Scientist: The target is a fibronectin type-III domain of Drosophila Sevenless: AGGKPHSLKALLGAQAAKISWKEPERNPYQSADAARSWSYELEVLDVASQSAFSIRNIRGPIFGLQRLQPDNLYQLRVRAINVDGEPGEWTEPLAARTWPL
The starting binder is a nanobody: QVQLVESGGGLVQAGGSLRLSCAASGFTFSLRTMGWYRQAPGKQRELVAAINSSRNEIYADFVEGRFTISRGNAKNTVYLQMNSLSVEDTAVYYCATSSDTRVLAIPEYWGQGTQVTVSS

The predicted pose of the binder on its target:
């Protein structure tokens, strides 16, 4: 399994978010090509409805979301997926609220 | 003219698997977001999974890791592999497409749907 991403941040609009993080700390015995093969999974939980969805196969440490509910509380978390499809640990959830319209 | 033709539905016992296919024509397939939606009787149509041109994949929480979306750009086809099916997965499954490159796009075109029925 890969390491844990860190420094999860979100820049919120009323119906959009740009979410970013830093890649996991490298194992000194891991090749650079193996590290660059990581993909990420982002989970988005709408706290009010308890409805969630996930986005997989994210290649960069950044992802843009659209069509979010305005003035709404979300919990976000990210994990790395290694080349064998094995997930690493989730980040701590980040609470984030979209702006009102 | 945009056409989306689903196949692969049918009757399957709980715990079983099905693979849905959606053949697309009339647009540049590799540049569009493709999705699978479902509608059970008496319910609203809901997203199951979508895949954009960058191959980011979105899944509804009820999928719980059981389904996988994929696309074959050379064959202009999007797939949904459905494993560990339960009675709650019984619905008409629709293929959909959007010119919006985000995975949360609102569909612009729909197929006619394929029935999936899961028996206990």
């Amino acid at each position: 399994a890969g390491g844990k991403p860190h420094s999860l941040k979100a820049l919120l609009g009323a119906q959009a978010a740009k979410i970013s993080w830093k890649e996991p700390e490298r194992n000194p015995y891991q090749s650079a090509d193996a590290a660059r093969s990581w993909s990420y999974e982002l989970e988005v939980l709408d706290v009010a409805s308890q409805s969630a969805f996930s986005i997989r196969n994210i290649r960069g440490p950044i992802f843009g979301l659209q069509r979010l509910q305005p003035d709404n509380l979300y919990q976000l978390r990210v994990r790395a997926i290694n080349v064998d499809g094995e997930p690493g640990e989730w980040t701590e959830p980040l609470a984030a609220r979209t702006w009102p319209l | 003219q945009v056409q989306l033709v689903e196949s692969g539905g049918g009757l399957v016992q709980a715990g079983g698997s099905l693979r849905l296919s959606c053949a697309a024509s009339g647009f540049t397939f590799s540049l569009r977001t493709m999705g699978w939606y479902r509608q059970a009787p008496g319910k609203q149509r809901e997203l199951v999974a979508a895949i954009n041109s960058s191959r980011n994949e979105i899944y509804a929480d009820f999928v719980e890791g059981r389904f996988t979306i994929s696309r074959g750009n050379a064959k202009n086809t999007v797939y949904l592999q459905m494993n560990s099916l339960s009675v709650e997965d019984t619905a008409v499954y629709y293929c959909a497409t959007s010119s919006d490159t985000r995975v949360l796009a609102i569909p612009e075109y729909w197929g006619q749907g394929t029935q999936v029925t899961v028996s206990s």
Where do they meet?

Colleague: Mostly along target strands spanning Q50 to N57 and F63 to Q66, plus loop residue R67. The binder's CDR2 and adjoining framework pair backbone to backbone with the first strand, while CDR3 reaches target F53, Q66 and R67. Numbering is sequential, not an antibody scheme. All structures and outcomes here are model predictions, with no binding measurements behind them.

Scientist: Binder Y59 pairs with target S54's backbone and rests against target R56. What does Y59S do?

Colleague: Computed binding goes down sharply, and the nanobody cannot be placed reliably. Serine could still pair its backbone, so losing the ring against the arginine probably matters.

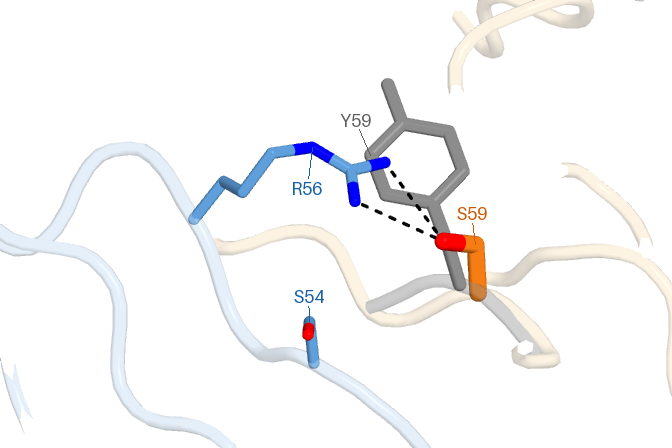
Y59S near target S54 and R56, with the old side chain gray, the new one orange and target residues blue. Dashes in these pictures mark polar contacts in a single prediction; the text goes by what most predictions agree on, which may be fewer bonds.

Scientist: And N56V with R102N? Binder N56 touches target F63 and hydrogen-bonds to target N57's backbone, while R102 lies against target Q66.

Colleague: That variant is superior by the score and becomes the reference, the design we build on and compare against. Both new residues contact target F63. Valine plausibly suits that hydrophobic ring, but the two replacements' effects cannot be separated.

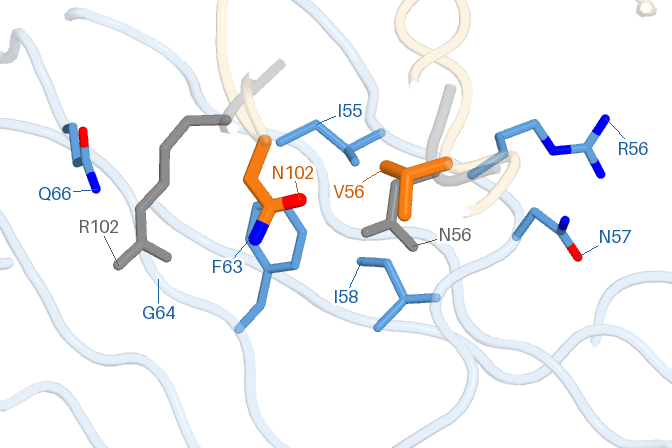
N56V and R102N near target N57, F63 and Q66.

Scientist: V56 now touches target F63, while binder E57 packs against target R56 and pairs with its backbone. What about V56S with E57S?

Colleague: It is far inferior by the score, with no dependable binding pose. Two small polar side chains may provide too little packing, though either could be responsible.

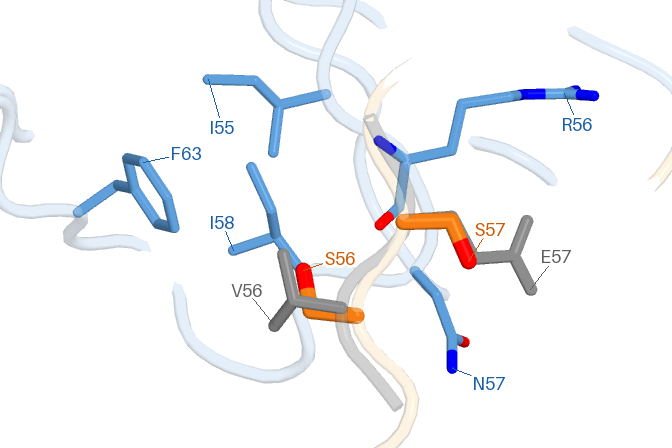
V56S and E57S overlaid on the earlier pose, near target R56, N57 and F63.

Scientist: Binder I58 sits against target F53 and I55. How does I58H fare?

Colleague: Computed binding goes down steeply, and the docking becomes uncertain. A polar ring probably fits this hydrophobic patch poorly.

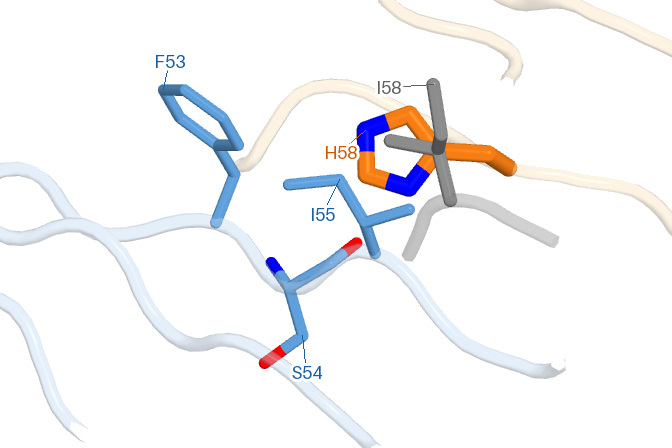
I58H beside target F53, S54 and I55.

Scientist: In CDR3, L104 also contacts target F53. What happens with L104Q?

Colleague: Computed binding goes up greatly, making this the reference. Glutamine lies against target Q66 and hydrogen-bonds to its backbone, while its own backbone bonds to target R67. Binder N102 shifts from target F63 to Q66, and binder V103 stops packing against target L65 and Q66. The hydrogen bonds seem to outweigh the lost packing.

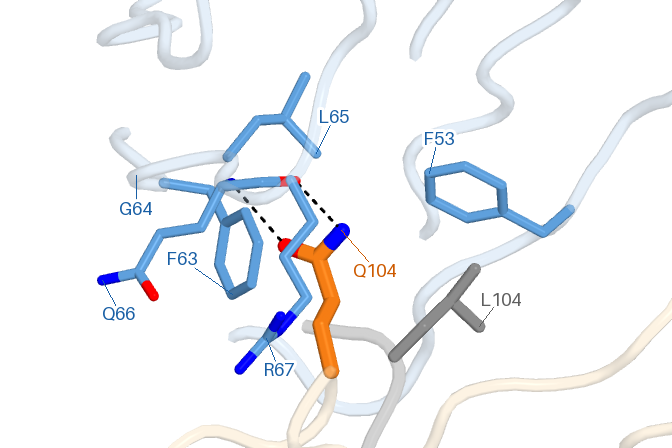
L104Q near target F53, Q66 and R67.

Scientist: Binder D100 starts out salt-bridged to target R67, but only grazes it in the reference. Does D100N matter?

Colleague: The score is about level, so D100 stays. Asparagine makes no lasting target contact, and the charge appears dispensable here.

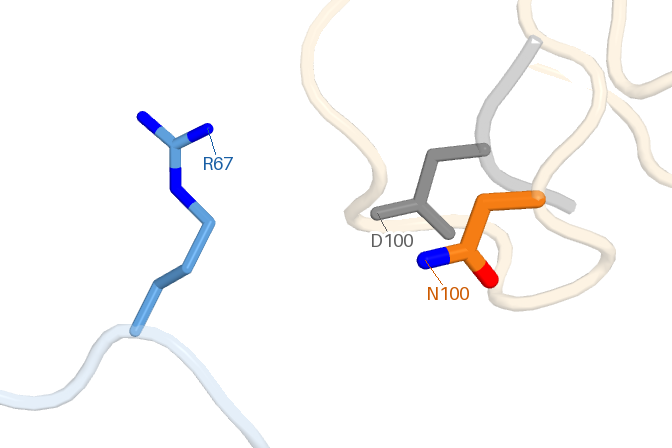
D100N beside target R67.

Scientist: What about V56I, where the binder meets target F63?

Colleague: Computed binding is essentially unchanged, and valine remains. Isoleucine touches the same ring, its extra carbon apparently adding little.

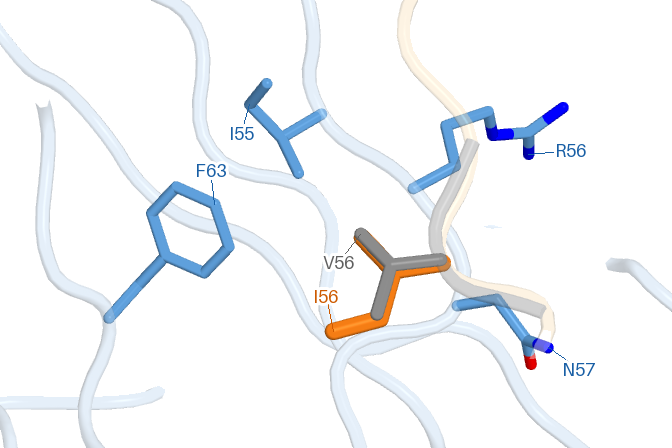
V56I near target I55, N57 and F63.

Scientist: Binder N102 and Q104 both touch target Q66, and Q104 hydrogen-bonds with target Q66 and R67. How about N102Q with Q104D?

Colleague: By the score, that is far inferior. Q102 still contacts target Q66, but D104 merely rests against target R67, without either hydrogen bond. Aspartate is shorter and lacks glutamine's amide donor, a plausible cause, although N102Q may contribute.

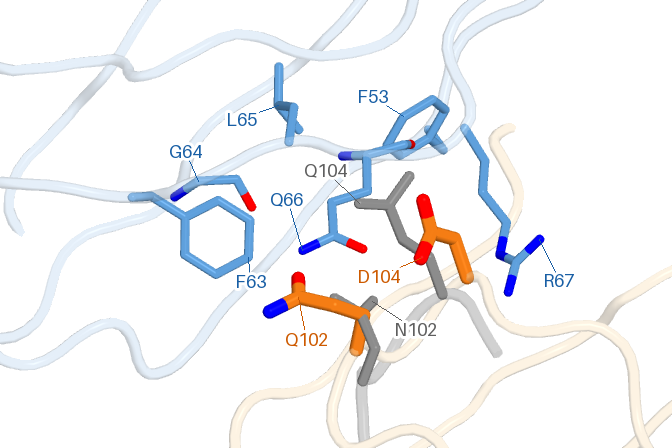
N102Q and Q104D near target F63, Q66 and R67.

Scientist: And I58K, at the binder's contact with target F53 and I55?

Colleague: Computed binding goes down a long way. Lysine reaches both residues, but binder D61 loses a hydrogen bond to target A52's backbone, and binder N102 leaves target Q66. As with histidine, the patch seems to disfavor a polar group.

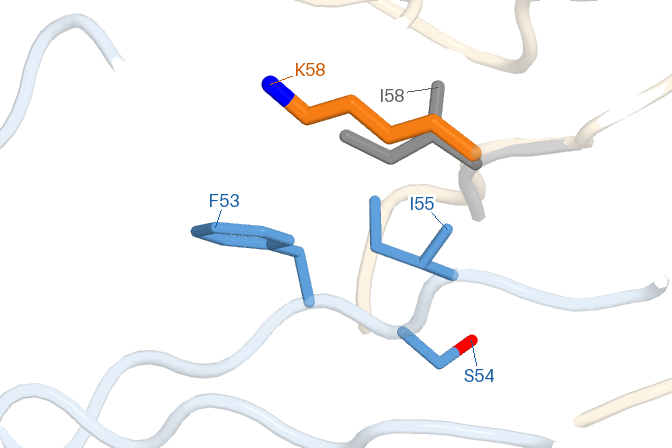
I58K beside target F53, S54 and I55.

Scientist: What does V56A do, given that valine's contact with target F63?

Colleague: The variant is much inferior by the score. Alanine only brushes target F63 and its surroundings, although binder E57 gains contact with target N57. Since valine and isoleucine perform alike, the position probably needs more hydrophobic bulk than one methyl.

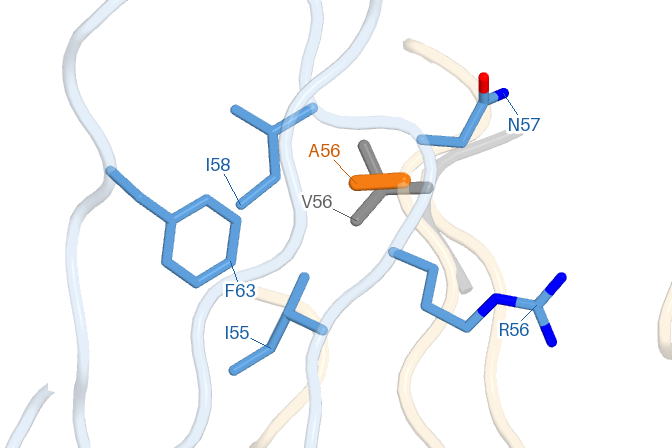
V56A near target I55, R56, N57, I58 and F63.

Scientist: Binder R55's backbone bonds to target N57, and Y59 contacts target S54 and R56. What about R55K with Y59T?

Colleague: Computed binding goes down. Both backbone interactions persist, T59 hydrogen-bonds to target R56, and binder N102 gains a bond to target G64's backbone. These may not compensate for tyrosine's packing, though neither replacement is isolated.

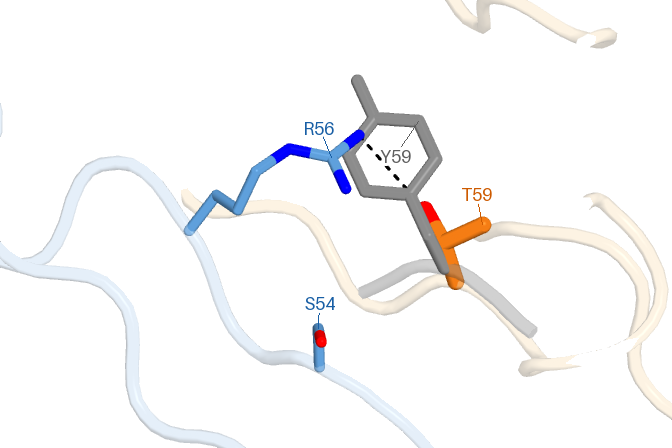
Y59T beside target S54 and R56.

Scientist: Neither T101 nor E108 in CDR3 touches the target consistently. How does T101G with E108D compare?

Colleague: It roughly ties with the reference and is not carried forward. The new residues also lack stable contacts, which probably explains the tie.

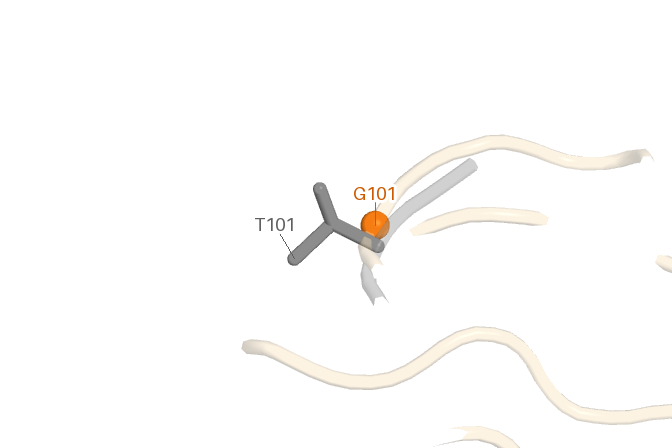
T101G, with no target residue close enough to draw.

Scientist: Binder E57 pairs its backbone with target R56. What happens with E57W?

Colleague: Computed binding goes down heavily, leaving no trustworthy pose. The bulky indole might disturb the strand pairing, but there are no reliable contacts to confirm that.

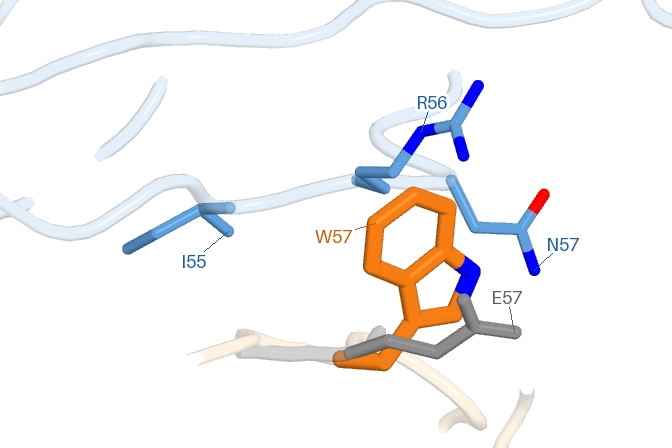
E57W overlaid on the earlier pose, near target I55, R56 and N57.

Scientist: And E57D, at that same pairing with target R56?

Colleague: It too is far inferior by the score. Yet aspartate keeps the pairing and adds a salt bridge to target R56 and a hydrogen bond to target N57, while binder Q104 gains contact with target F53. The contacts don't explain this loss.

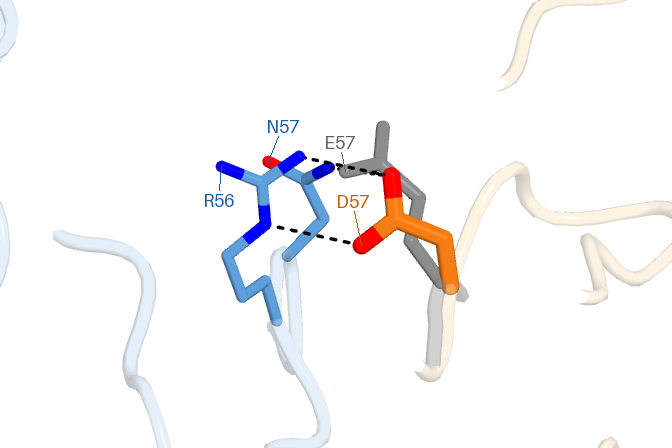
E57D beside target R56 and N57.

Scientist: I106 in CDR3 leans on target R67. What does I106P do?

Colleague: Computed binding goes down. Proline keeps that contact, so the cost may lie in how it constrains the loop's backbone.

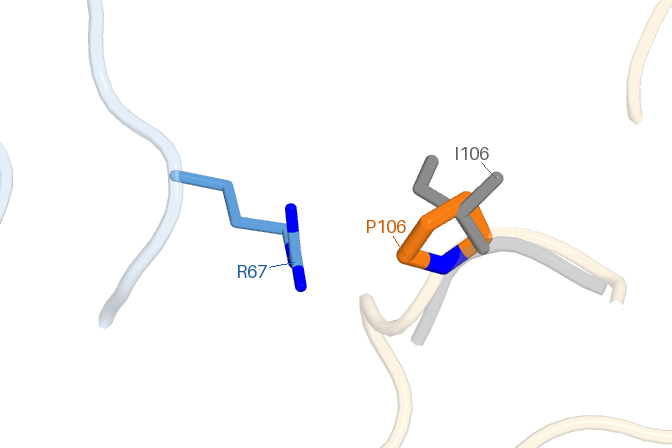
I106P beside target R67.

Scientist: What about reversing a charge with R55D, where the binder's backbone bonds to target N57?

Colleague: The score hardly moves, and the reference keeps arginine. Aspartate makes the same backbone bond, suggesting that this side chain matters little.

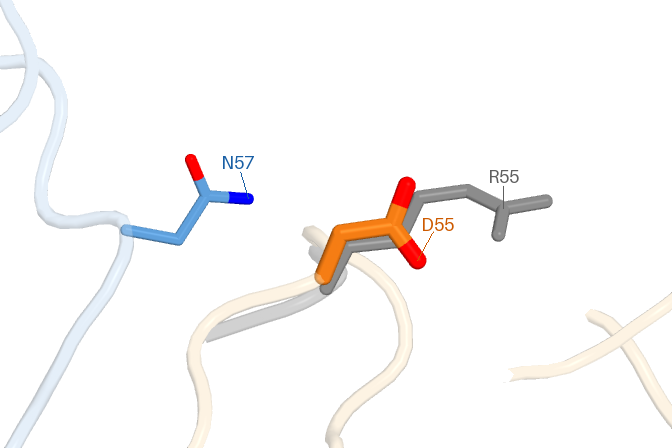
R55D beside target N57.

Scientist: How does Q104H fare, given glutamine's hydrogen bonds with target Q66 and R67?

Colleague: It is inferior by the score, by a wide margin. Histidine only skims target R67, which binder I106 also releases. Binder N102 returns from target Q66 to F63, and binder V103 regains target L65 and Q66. This resembles the arrangement with leucine, suggesting that glutamine's reach and amide geometry position the loop.

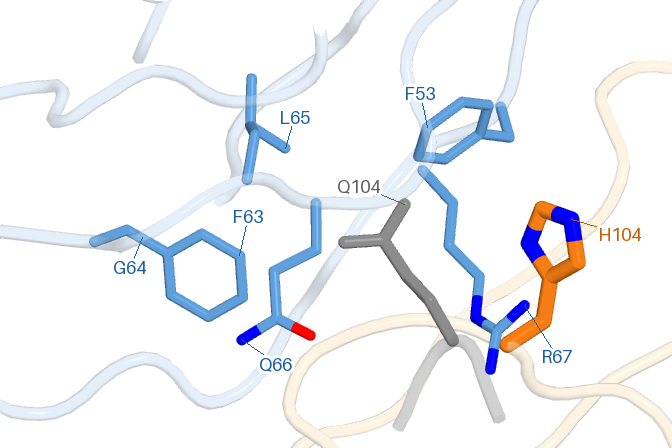
Q104H near target F63, L65, Q66 and R67.

Scientist: Binder N102 rests against target Q66 in the reference. What about N102H?

Colleague: Computed binding goes up, and this variant becomes the reference. Histidine contacts both target F63 and Q66 and hydrogen-bonds to target G64's backbone. Its ring seems able to span residues that asparagine touches one at a time.

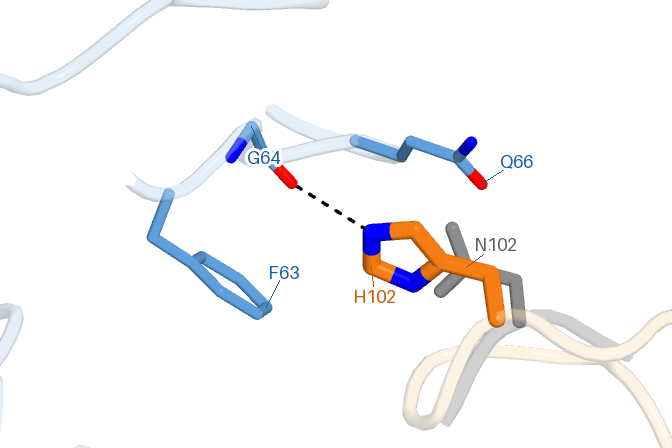
N102H beside target F63, G64 and Q66.

Scientist: Neighboring V103 makes only glancing contact with target I55 and F63. What does V103E do?

Colleague: Computed binding goes down drastically, and the model finds no convincing placement. A charge near those hydrophobic residues may be costly even where valine packs so lightly.

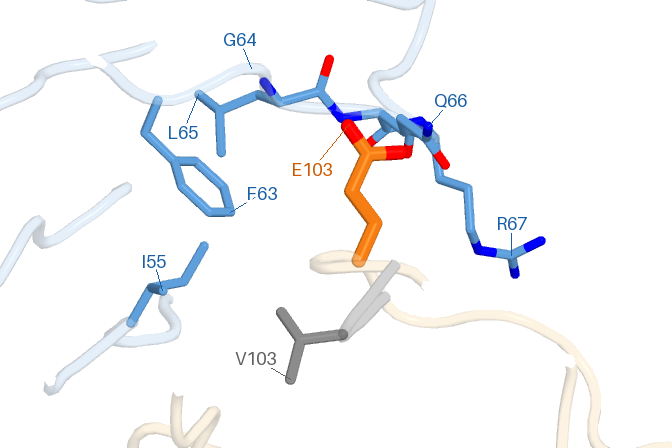
V103E overlaid on the earlier pose, near target I55, F63 and L65.

Scientist: Which design ranks highest overall?

Colleague: The one carrying N56V, R102H and L104Q relative to the start, to which it is far superior by the score: QVQLVESGGGLVQAGGSLRLSCAASGFTFSLRTMGWYRQAPGKQRELVAAINSSRVEIYADFVEGRFTISRGNAKNTVYLQMNSLSVEDTAVYYCATSSDTHVQAIPEYWGQGTQVTVSS

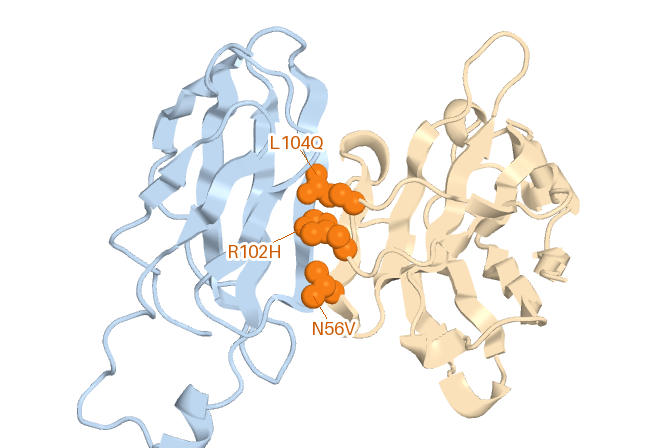
The final complex, with the target pale blue, the binder pale orange and side chains that differ from the start as orange spheres.

Scientist: So what does this target want from a binder?

Colleague: The predictions favor backbone pairing of binder E57, Y59 and D61 with target R56, S54 and A52, respectively. Along that stretch they prefer glutamate at binder position 57, hydrophobic isoleucine at 58 against target F53 and I55, and tyrosine at 59 against target R56. Valine or isoleucine suits binder position 56, although its contact with target F63 is not among the final model's main ones.

In CDR3, they favor side chains that both pack and hydrogen-bond to the target's backbone: histidine at 102 for target G64, and glutamine at 104 for target Q66. Binder I106 adds packing against target R67.

Binder positions 55, 100, 101 and 108 appear more tolerant. The predictions argue against small residues at 56 or 59, polar or charged ones at 58, tryptophan or even aspartate at 57, glutamate at 103, giving up glutamine at 104, and proline at 106.